Target, an SCP-2 family sterol carrier protein from Marinomonas: MSEAKAVFESMLARFDADEADDMEAVFQFDLDDDSNYHLSINEGKCAMAEGEHDDPTVTLSMDLDTLKDVMSGELDGMAAFMQGKIRADGDIMLATKLTQIFPQ

Starting binder, a nanobody: EVQLVESGGGLVRAGGSLRLSCAASLRIPGIIGYILGWFRQDPGKEREFVAAISADGSSTSYPDSVKGRFTISKDNARNAVYLQMNNLKPEDTAVYYCAVRLILRPGGPQEHYWGQGTQVTVSS

Predicted complex (target, then binder):
């Protein structure tokens, strides 16, 4: 199991269906130093898959350490974006909700 | 065109306060989002993140090294961003840069812009 896969599986285990109840979104994670993954959210459910989604709502690019730090609360996502540690394309306002949807 | 012009730097004793200002002009077509902020840099070191504020002013972020002492704010009527620095320490001595990270049209390049910097010197 790749280290990234374990991180995304941990995120899935913490998925907050109530915070995501109205959401229809595909989060594409392009990791600089590991495999890419996408999380599809629909009707309060979240599904994970490895690879590239055909039509993501938002694409987030970062290294794995940045993902871990943001999801653990060690690094604020806005600070990460301002420092260039997270690059975003698409519906960036959805990205600001990641720690609400996937609480630590 | 993006213009960021800092002011308010100077020499201050440890424990003192300074307020930095940044006049910001963001005249680029296709801007769909942005974050404004401050960085600082000692000679020979990498730039260090100091503060960020969302475009509508509702969210701010700081590293632990300045949290509780520094406050970022915006005045949209004046197109200005401020950094209030209280309880200054010699370790805060640096060139302070106003910065913006723009988000352009979907799929467009992300752009990061810097001002020319203003020197802050904190004496013991």
């Amino acid at each position: 199991m790749s280290e990234a896969k374990a991180v995304f599986e941990s995120m899935l285990a913490r998925f907050d269906a109530d915070e995501a109840d109205d959401m229809e979104a595909v989060f594409q994670f392009d990791l600089d130093d590991d495999s890419n993954y996408h999380l599809s959210i629909n009707e309060g459910k979240c599904a994970m898959a490895e690879g590239e989604h055909d039509d993501p709502t938002v694409t987030l690019s970062m290294d794995l350490d940045t993902l871990k730090d943001v999801m653990s609360g060690e690094l604020d996502g806005m600070a990460a974006f301002m420092q260039g540690k997270i690059r975003a394309d698409g519906d960036i306002m959805l990205a600001t909700k990641l720690t609400q949807i996937f609480p630590q | 065109e993006v213009q960021l012009v800092e002011s308010g730097g100077g020499l201050v004793r440890a424990g003192g306060s300074l307020r930095l200002s940044c006049a910001a002009s963001l005249r680029i077509p296709g801007i769909i989002g942005y974050i404004l902020g401050w960085f600082r840099q000692d000679p020979g070191k990498e730039r260090e993140f100091v503060a960020a504020i969302s475009a509508d002013g509702s969210s701010t972020s700081y590293p632990d090294s300045v949290k509780g002492r520094f406050t970022i704010s915006k005045d949209n009527a004046r197109n200005a961003v401020y950094l209030q620095m209280n309880n200054l320490k010699p370790e805060d001595t640096a060139v302070y840069y106003c910065a913006v990270r723009l988000i352009l049209r979907p799929g467009g390049p992300q752009e990061h812009y810097w001002g020319q910097g203003t020197q802050v010197t904190v004496s013991s």

The site combines the target's helical residues Met78, Ala79, Phe81, Met82, Gln83, Ile92, Met93 and Thr96 with a strand, Arg87 to Asp89, and nearby loops. The binder meets this largely hydrophobic surface with its three CDR loops and framework residues Phe39 and Phe49. Numbering is sequential along each chain, not an antibody scheme.

All structures and effects on binding are computed, not measured, and reflect how a structure prediction model judges the interface. Each design modifies the baseline, the best binder so far.

## Design 1: CDR1 and CDR3

What happens with tyrosine in place of Ile35 and leucine in place of Ile103?

Prediction: The design binds about as well as the baseline, which stays. Tyr35 keeps isoleucine's contacts with target Met78, Phe81 and Met82 and adds Thr96. Leu103 still meets target Phe81 and Ile92, so hydrophobic packing is preserved.

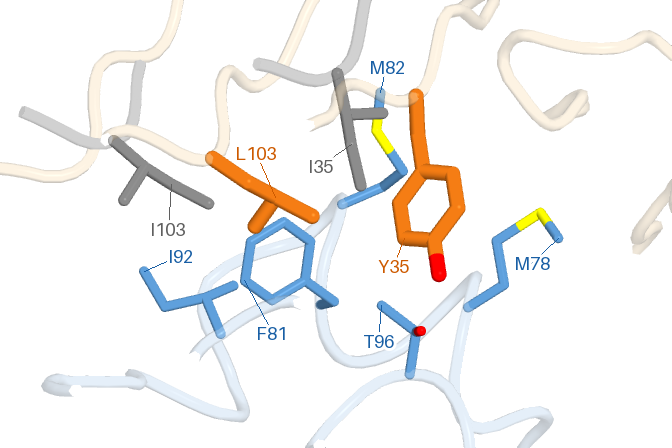
Tyr35 and Leu103 near target Met78, Phe81, Met82, Ile92 and Thr96, with old side chains gray, new ones orange and the target blue. The close-ups each come from a single predicted structure, whose polar contacts are dashed; the description keeps to bonds found in a majority of the models.

## Design 2: Two acids

How does the binder fare with glutamate in place of Gly37 (CDR1) and aspartate in place of Ser59 (CDR2)?

Prediction: It binds far worse, and no reliable binding geometry emerges. Gly37 grazes target Met82 and Ser59 rests on target Met78. Charges may be costly beside these methionines, or position 37 may lack room.

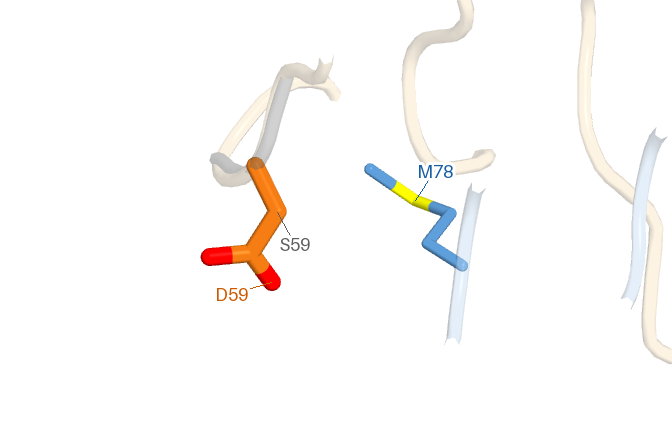
Asp59 near target Met78, overlaid on the baseline pose.

## Design 3: CDR1 and CDR2

What about serine in place of Gly37, tyrosine in place of Ser59 and arginine in place of Ser61?

Prediction: Binding is much worse, with the binder's position uncertain. In the baseline, Ser61 hydrogen-bonds to target Asp76, and both serines touch target Met78. Larger residues might crowd that patch, but Gly37 is again replaced too.

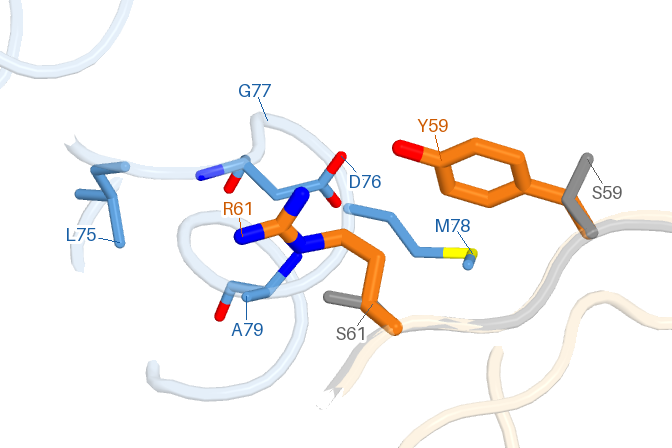
Arg61 and Tyr59 near target Asp76 and Met78, overlaid on the baseline pose.

## Design 4: Positions 36 and 60

What follows from methionine in place of Leu36 (CDR1) and valine in place of Thr60 (CDR2)?

Prediction: Binding hardly changes, and the baseline stands. Before and after, these positions only brush target Met82 and Met78, respectively, which probably explains their tolerance.

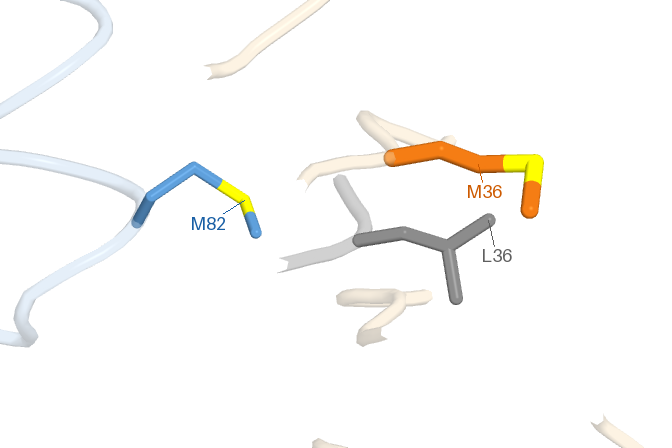
Methionine in place of Leu36, near target Met82.

## Design 5: Positions 35 and 112

What is the effect of methionine in place of Ile35 and threonine in place of His112 (CDR3)?

Prediction: This design binds better and becomes the baseline. Met35 retains target Met78, Phe81 and Met82, and its flexible chain may fit them more comfortably than branched isoleucine. Thr112 loses histidine's faint touch on target Met82. Neither replacement can be credited alone.

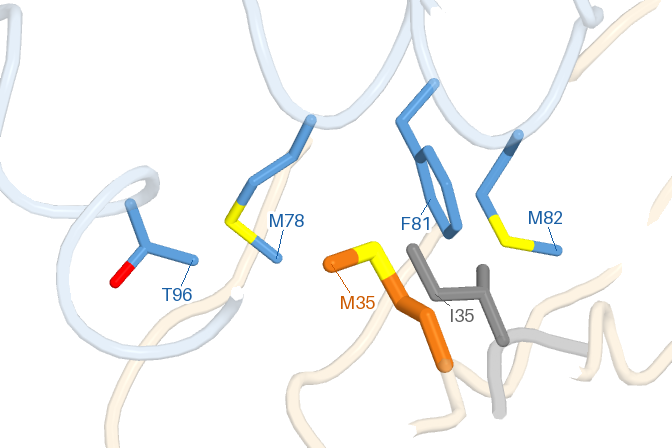
Methionine in place of Ile35, near target Met78, Phe81, Met82 and Thr96.

## Design 6: Within CDR2

What comes of asparagine in place of Ala55 and leucine in place of Ser59?

Prediction: Binding is much the same, so neither is kept. Leu59 adds target Thr96 to serine's contact with Met78, without evident benefit. Position 55 stays marginal to target Met93.

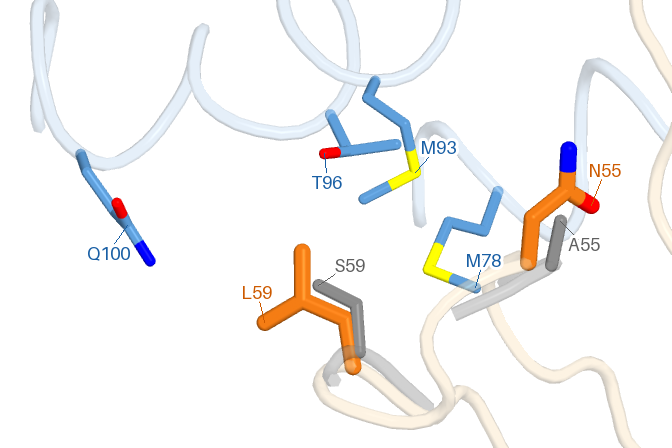
Leu59 and Asn55 near target Met78, Met93 and Thr96.

## Design 7: CDR2 and CDR3

What happens with alanine in place of Ser54, arginine in place of Gly108 and asparagine in place of Gln110?

Prediction: The design binds far better, and all three enter the baseline. Asn110 keeps glutamine's hydrogen bond to the backbone of target Ala88 but lies against Phe81 instead of Arg87, perhaps drawing CDR3 closer. Ala54 offers target Met93 a less polar partner than serine. Position 108 has no lasting contact either way, and the individual contributions are unresolved.

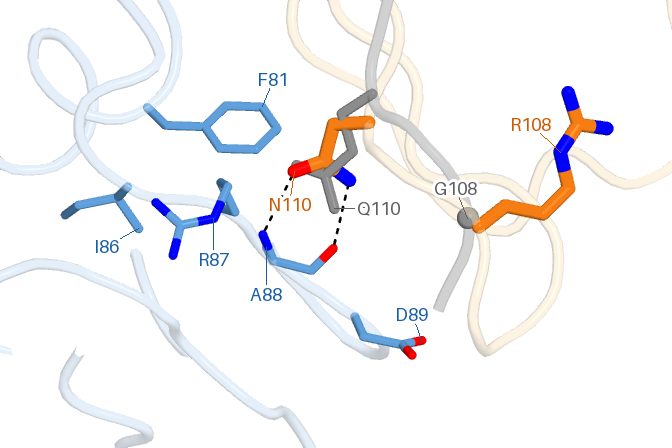
Asn110 and Arg108, with target Phe81, Arg87, Ala88 and Asp89.

## Design 8: Positions 37, 61 and 103

How about glutamine in place of Gly37, lysine in place of Ser61 and leucine in place of Ile103?

Prediction: Binding is far worse, with no dependable pose. Baseline Ile103 sits against target Phe81, Ala88 and Ile92, but leucine was tolerated in design 1. Suspicion therefore falls on added bulk beside target Met82 or loss of Ser61's bond to target Asp76.

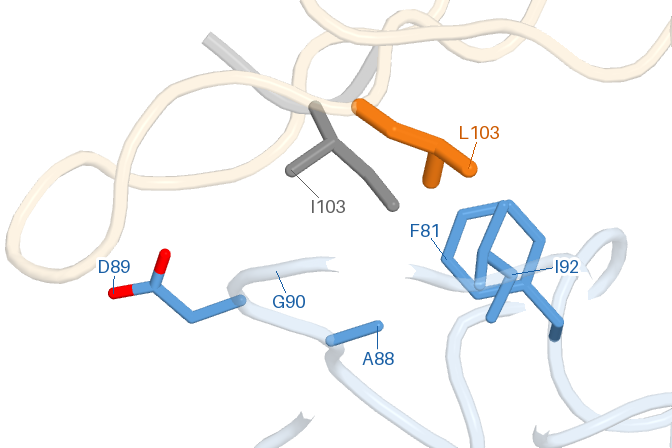
Leu103 near target Phe81, Ala88 and Ile92, overlaid on the baseline pose.

## Design 9: Positions 36 and 99

What results from isoleucine in place of Leu36 and leucine in place of Ala99 (CDR3)?

Prediction: Binding stays about level, and the baseline holds. Position 36 still skims target Met82. Leu99 engages that methionine more fully than alanine, as Ala52 now does, but Met35 lets go of it. Packing seems merely redistributed, and a new hydrogen bond from Arg101 to the backbone of target Ile86 brings no net gain.

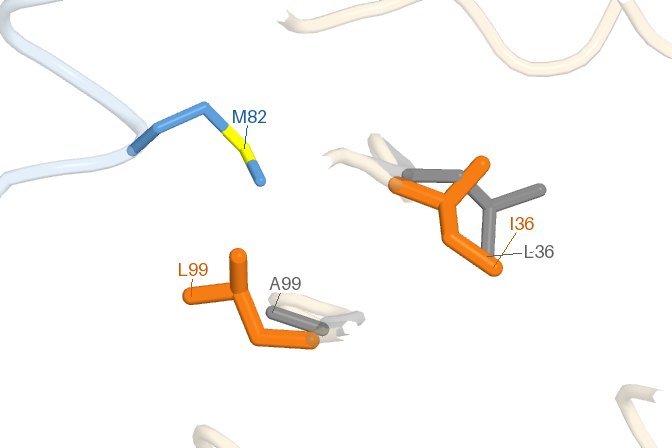
Leu99 and Ile36 near target Met82.

## Design 10: Within CDR3

What do valine in place of Ile103 and leucine in place of Pro106 do?

Prediction: The pair binds better and is carried forward. Val103 keeps target Phe81, Ala88 and Ile92 and adds Asp89, suggesting that a shorter side chain seats closer to the strand. Leu106 loses proline's slight contact with target Asp89, though it could alter the loop's shape. Meanwhile, Met35 trades target Met82 for Ile92, and Gly107 loses its backbone hydrogen bond to target Asp89.

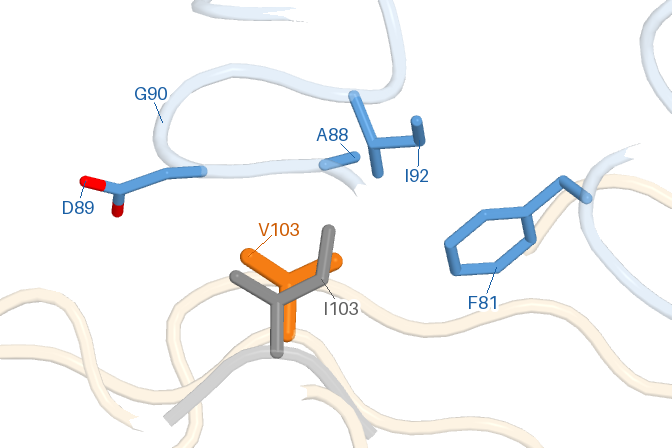
Valine in place of Ile103, near target Phe81, Ala88, Asp89 and Ile92.

## Design 11: Two alanines

What about methionine in place of Ala52 and valine in place of Ala55, both in CDR2?

Prediction: The design binds worse and is dropped. Light touches become full contacts, Met52 with target Met78 and Met82, and Val55 with target Met93. Extra contact evidently need not mean a better fit, and the bulk may cause crowding.

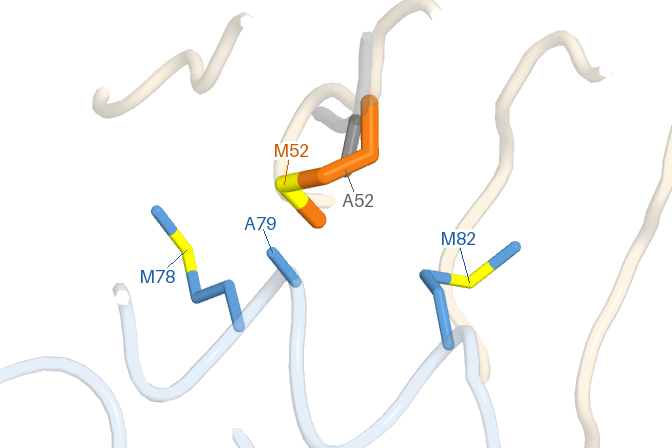
Methionine in place of Ala52, near target Met78, Ala79 and Met82.

## Design 12: Positions 32, 34 and 53

What follows from histidine in place of Ile32 and valine in place of Tyr34 (CDR1), with phenylalanine in place of Ile53 (CDR2)?

Prediction: Binding is much worse. His32 loosens isoleucine's packing on target Gly90, Val34 loses a slight touch on target Ile92, and position 53 remains peripheral to target Met78. Met35 shifts from target Ile92 to Met82, and Ser59 leaves target Met78, so the loops may be less well seated.

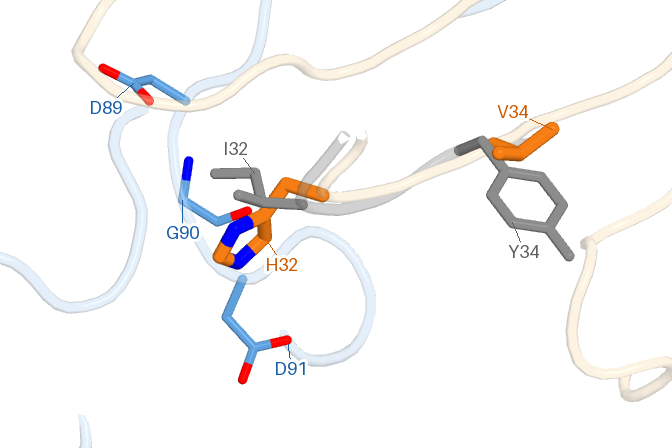
His32 and Val34 near target Asp89, Gly90 and Asp91.

## Design 13: Positions 33, 59 and 103

How does the binder fare with lysine in place of Gly33 (CDR1), arginine in place of Ser59 and leucine in place of Val103?

Prediction: It binds far worse. Lys33 loses glycine's marginal contact with target Ile92, Arg59 puts a charge by target Met78, and Leu103 gives up target Ala88 and Asp89. Ile32 and Ala54 also leave target Gly90 and Met93. These losses apparently outweigh restored contacts at Met35 and Gly107.

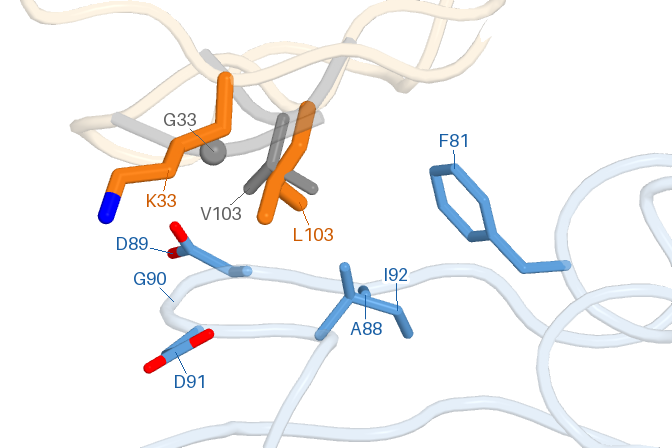
Leu103 and Lys33, with target Phe81, Ala88, Asp89 and Ile92.

## Design 14: Positions 33, 55 and 59

What happens with alanine in place of Gly33, valine in place of Ala55 and tyrosine in place of Ser59?

Prediction: Binding is worse, although Tyr59 keeps target Met78, reaches Thr96 and hydrogen-bonds to Asp76. Val55 drifts from target Met93, while Ala33 still grazes target Ile92. As in design 13, Ile32 leaves target Gly90, hinting that Gly33 helps shape CDR1.

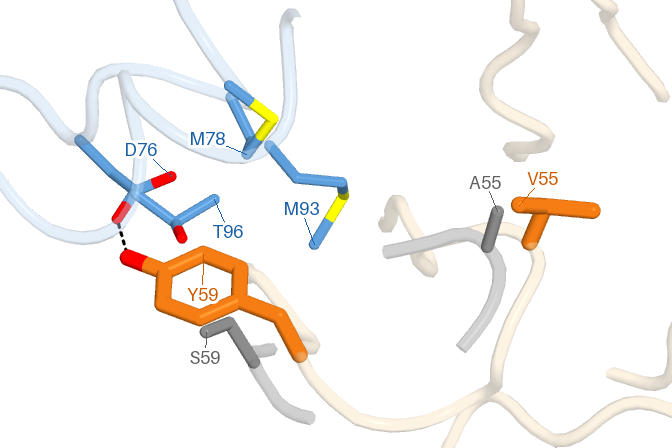
Tyr59 and Val55 near target Asp76, Met78, Met93 and Thr96.

## Design 15: Positions 53 and 60

What is the effect of leucine in place of Ile53 and serine in place of Thr60?

Prediction: Binding is essentially unchanged, as is the baseline. Both conservative replacements remain at the fringe of target Met78, and small packing shifts at Met35, Ala52 and Ser61 bring no advantage.

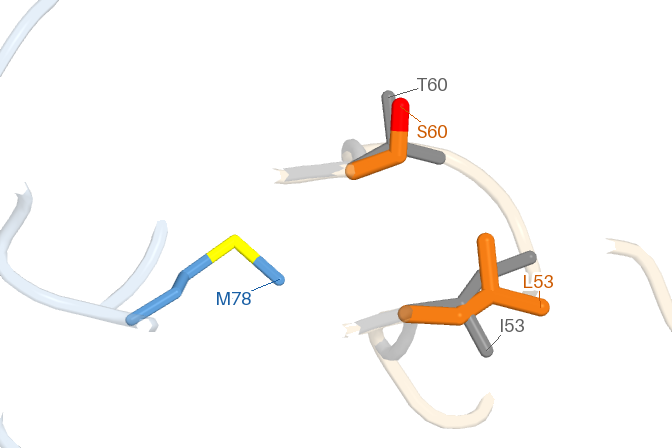
Leu53 and Ser60 near target Met78.

## Design 16: Positions 61 and 107

What comes of valine in place of Ser61 and histidine in place of Gly107 (CDR3)?

Prediction: The design binds about equally well and is not adopted. Val61 loses the hydrogen bond to target Asp76 but nestles against Asp76, Met78 and Ala79. His107 hydrogen-bonds to target Asp89, which glycine only brushes. Gains and losses may cancel.

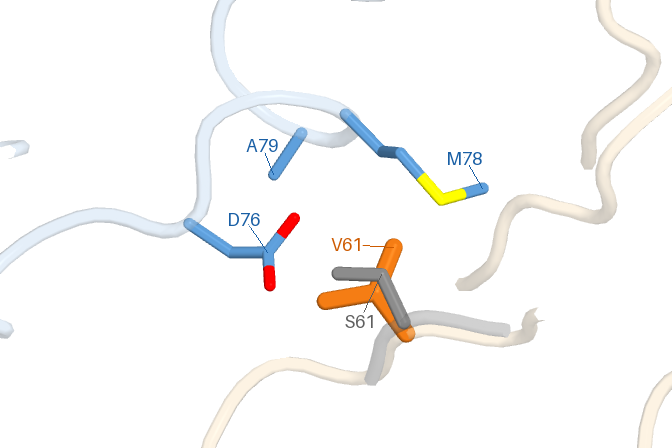
Valine in place of Ser61, near target Asp76, Met78 and Ala79.

## Design 17: Positions 37, 61 and 101

What about valine in place of Gly37, phenylalanine in place of Ser61 and histidine in place of Arg101 (CDR3)?

Prediction: Binding is far worse, and the binder cannot be placed reliably. Baseline Arg101 lies along target Phe81 and Met82 and hydrogen-bonds to Phe81's backbone, a reach histidine may lack. Added bulk at 37 or 61 could equally be responsible.

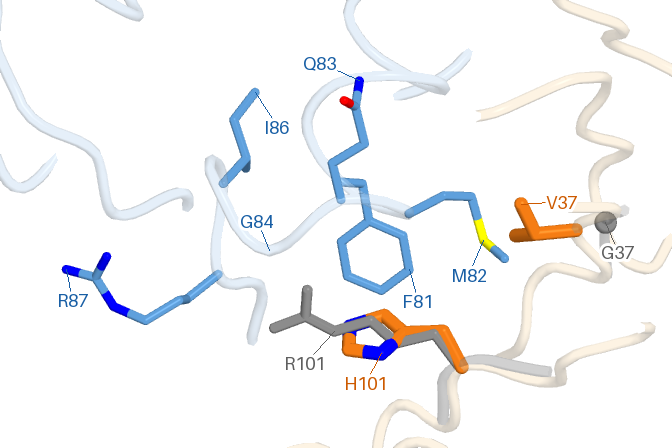
His101 and Val37 near target Phe81, Met82 and Gln83, overlaid on the baseline pose.

## Design 18: Positions 32 and 56

What results from asparagine in place of Ile32 and tryptophan in place of Asp56 (CDR2)?

Prediction: The design binds worse and is set aside. Like histidine earlier, polar Asn32 makes only slight contact with target Gly90. Trp56 meets target Met93 as aspartate does, but Ala54 loses that contact, possibly displaced by the large ring.

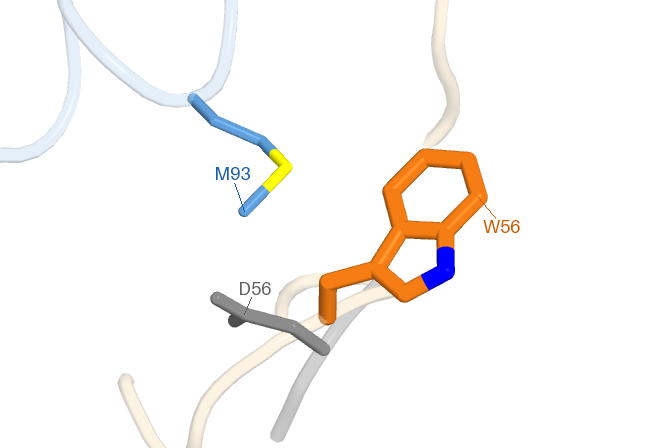
Tryptophan in place of Asp56, near target Met93.

## What this target wants

The best binder is design 10, predicted to bind far better than the start. It carries Met35, Ala54, Val103, Leu106, Arg108, Asn110 and Thr112.

Final sequence: EVQLVESGGGLVRAGGSLRLSCAASLRIPGIIGYMLGWFRQDPGKEREFVAAIAADGSSTSYPDSVKGRFTISKDNARNAVYLQMNNLKPEDTAVYYCAVRLVLRLGRPNETYWGQGTQVTVSS

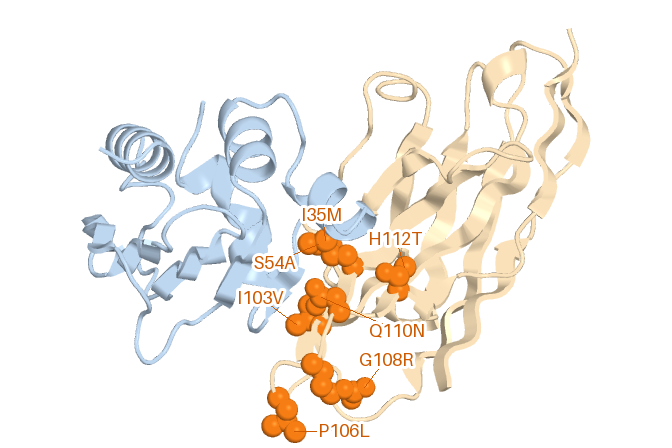
The final complex, with the target pale blue, the binder pale orange and side chains that differ from the start as orange spheres.

The predictions favor hydrophobic coverage of the target's helices. Flexible Met35 meets target Met78, Phe81 and Ile92, while the unvaried Phe39 and Phe49 cover target Met82 and Gln83. In CDR3, they favor compact Val103 beside the strand, with Arg101 and Asn110 hydrogen-bonding to the backbones of target Phe81 and Ala88.

At the edges, the favored binder keeps hydrophobic Ile32 against target Gly90, Ala54 and Asp56 against Met93, and small residues at 52, 55, 59 and 61, although Leu59 and Val61 appear tolerable.

The predictions argue against polar residues at 32, charges at 59 and replacing Gly33. Above all, they favor keeping Gly37, since every design that replaces it loses a reliable pose. Replacements always come in groups, so these preferences remain inferences.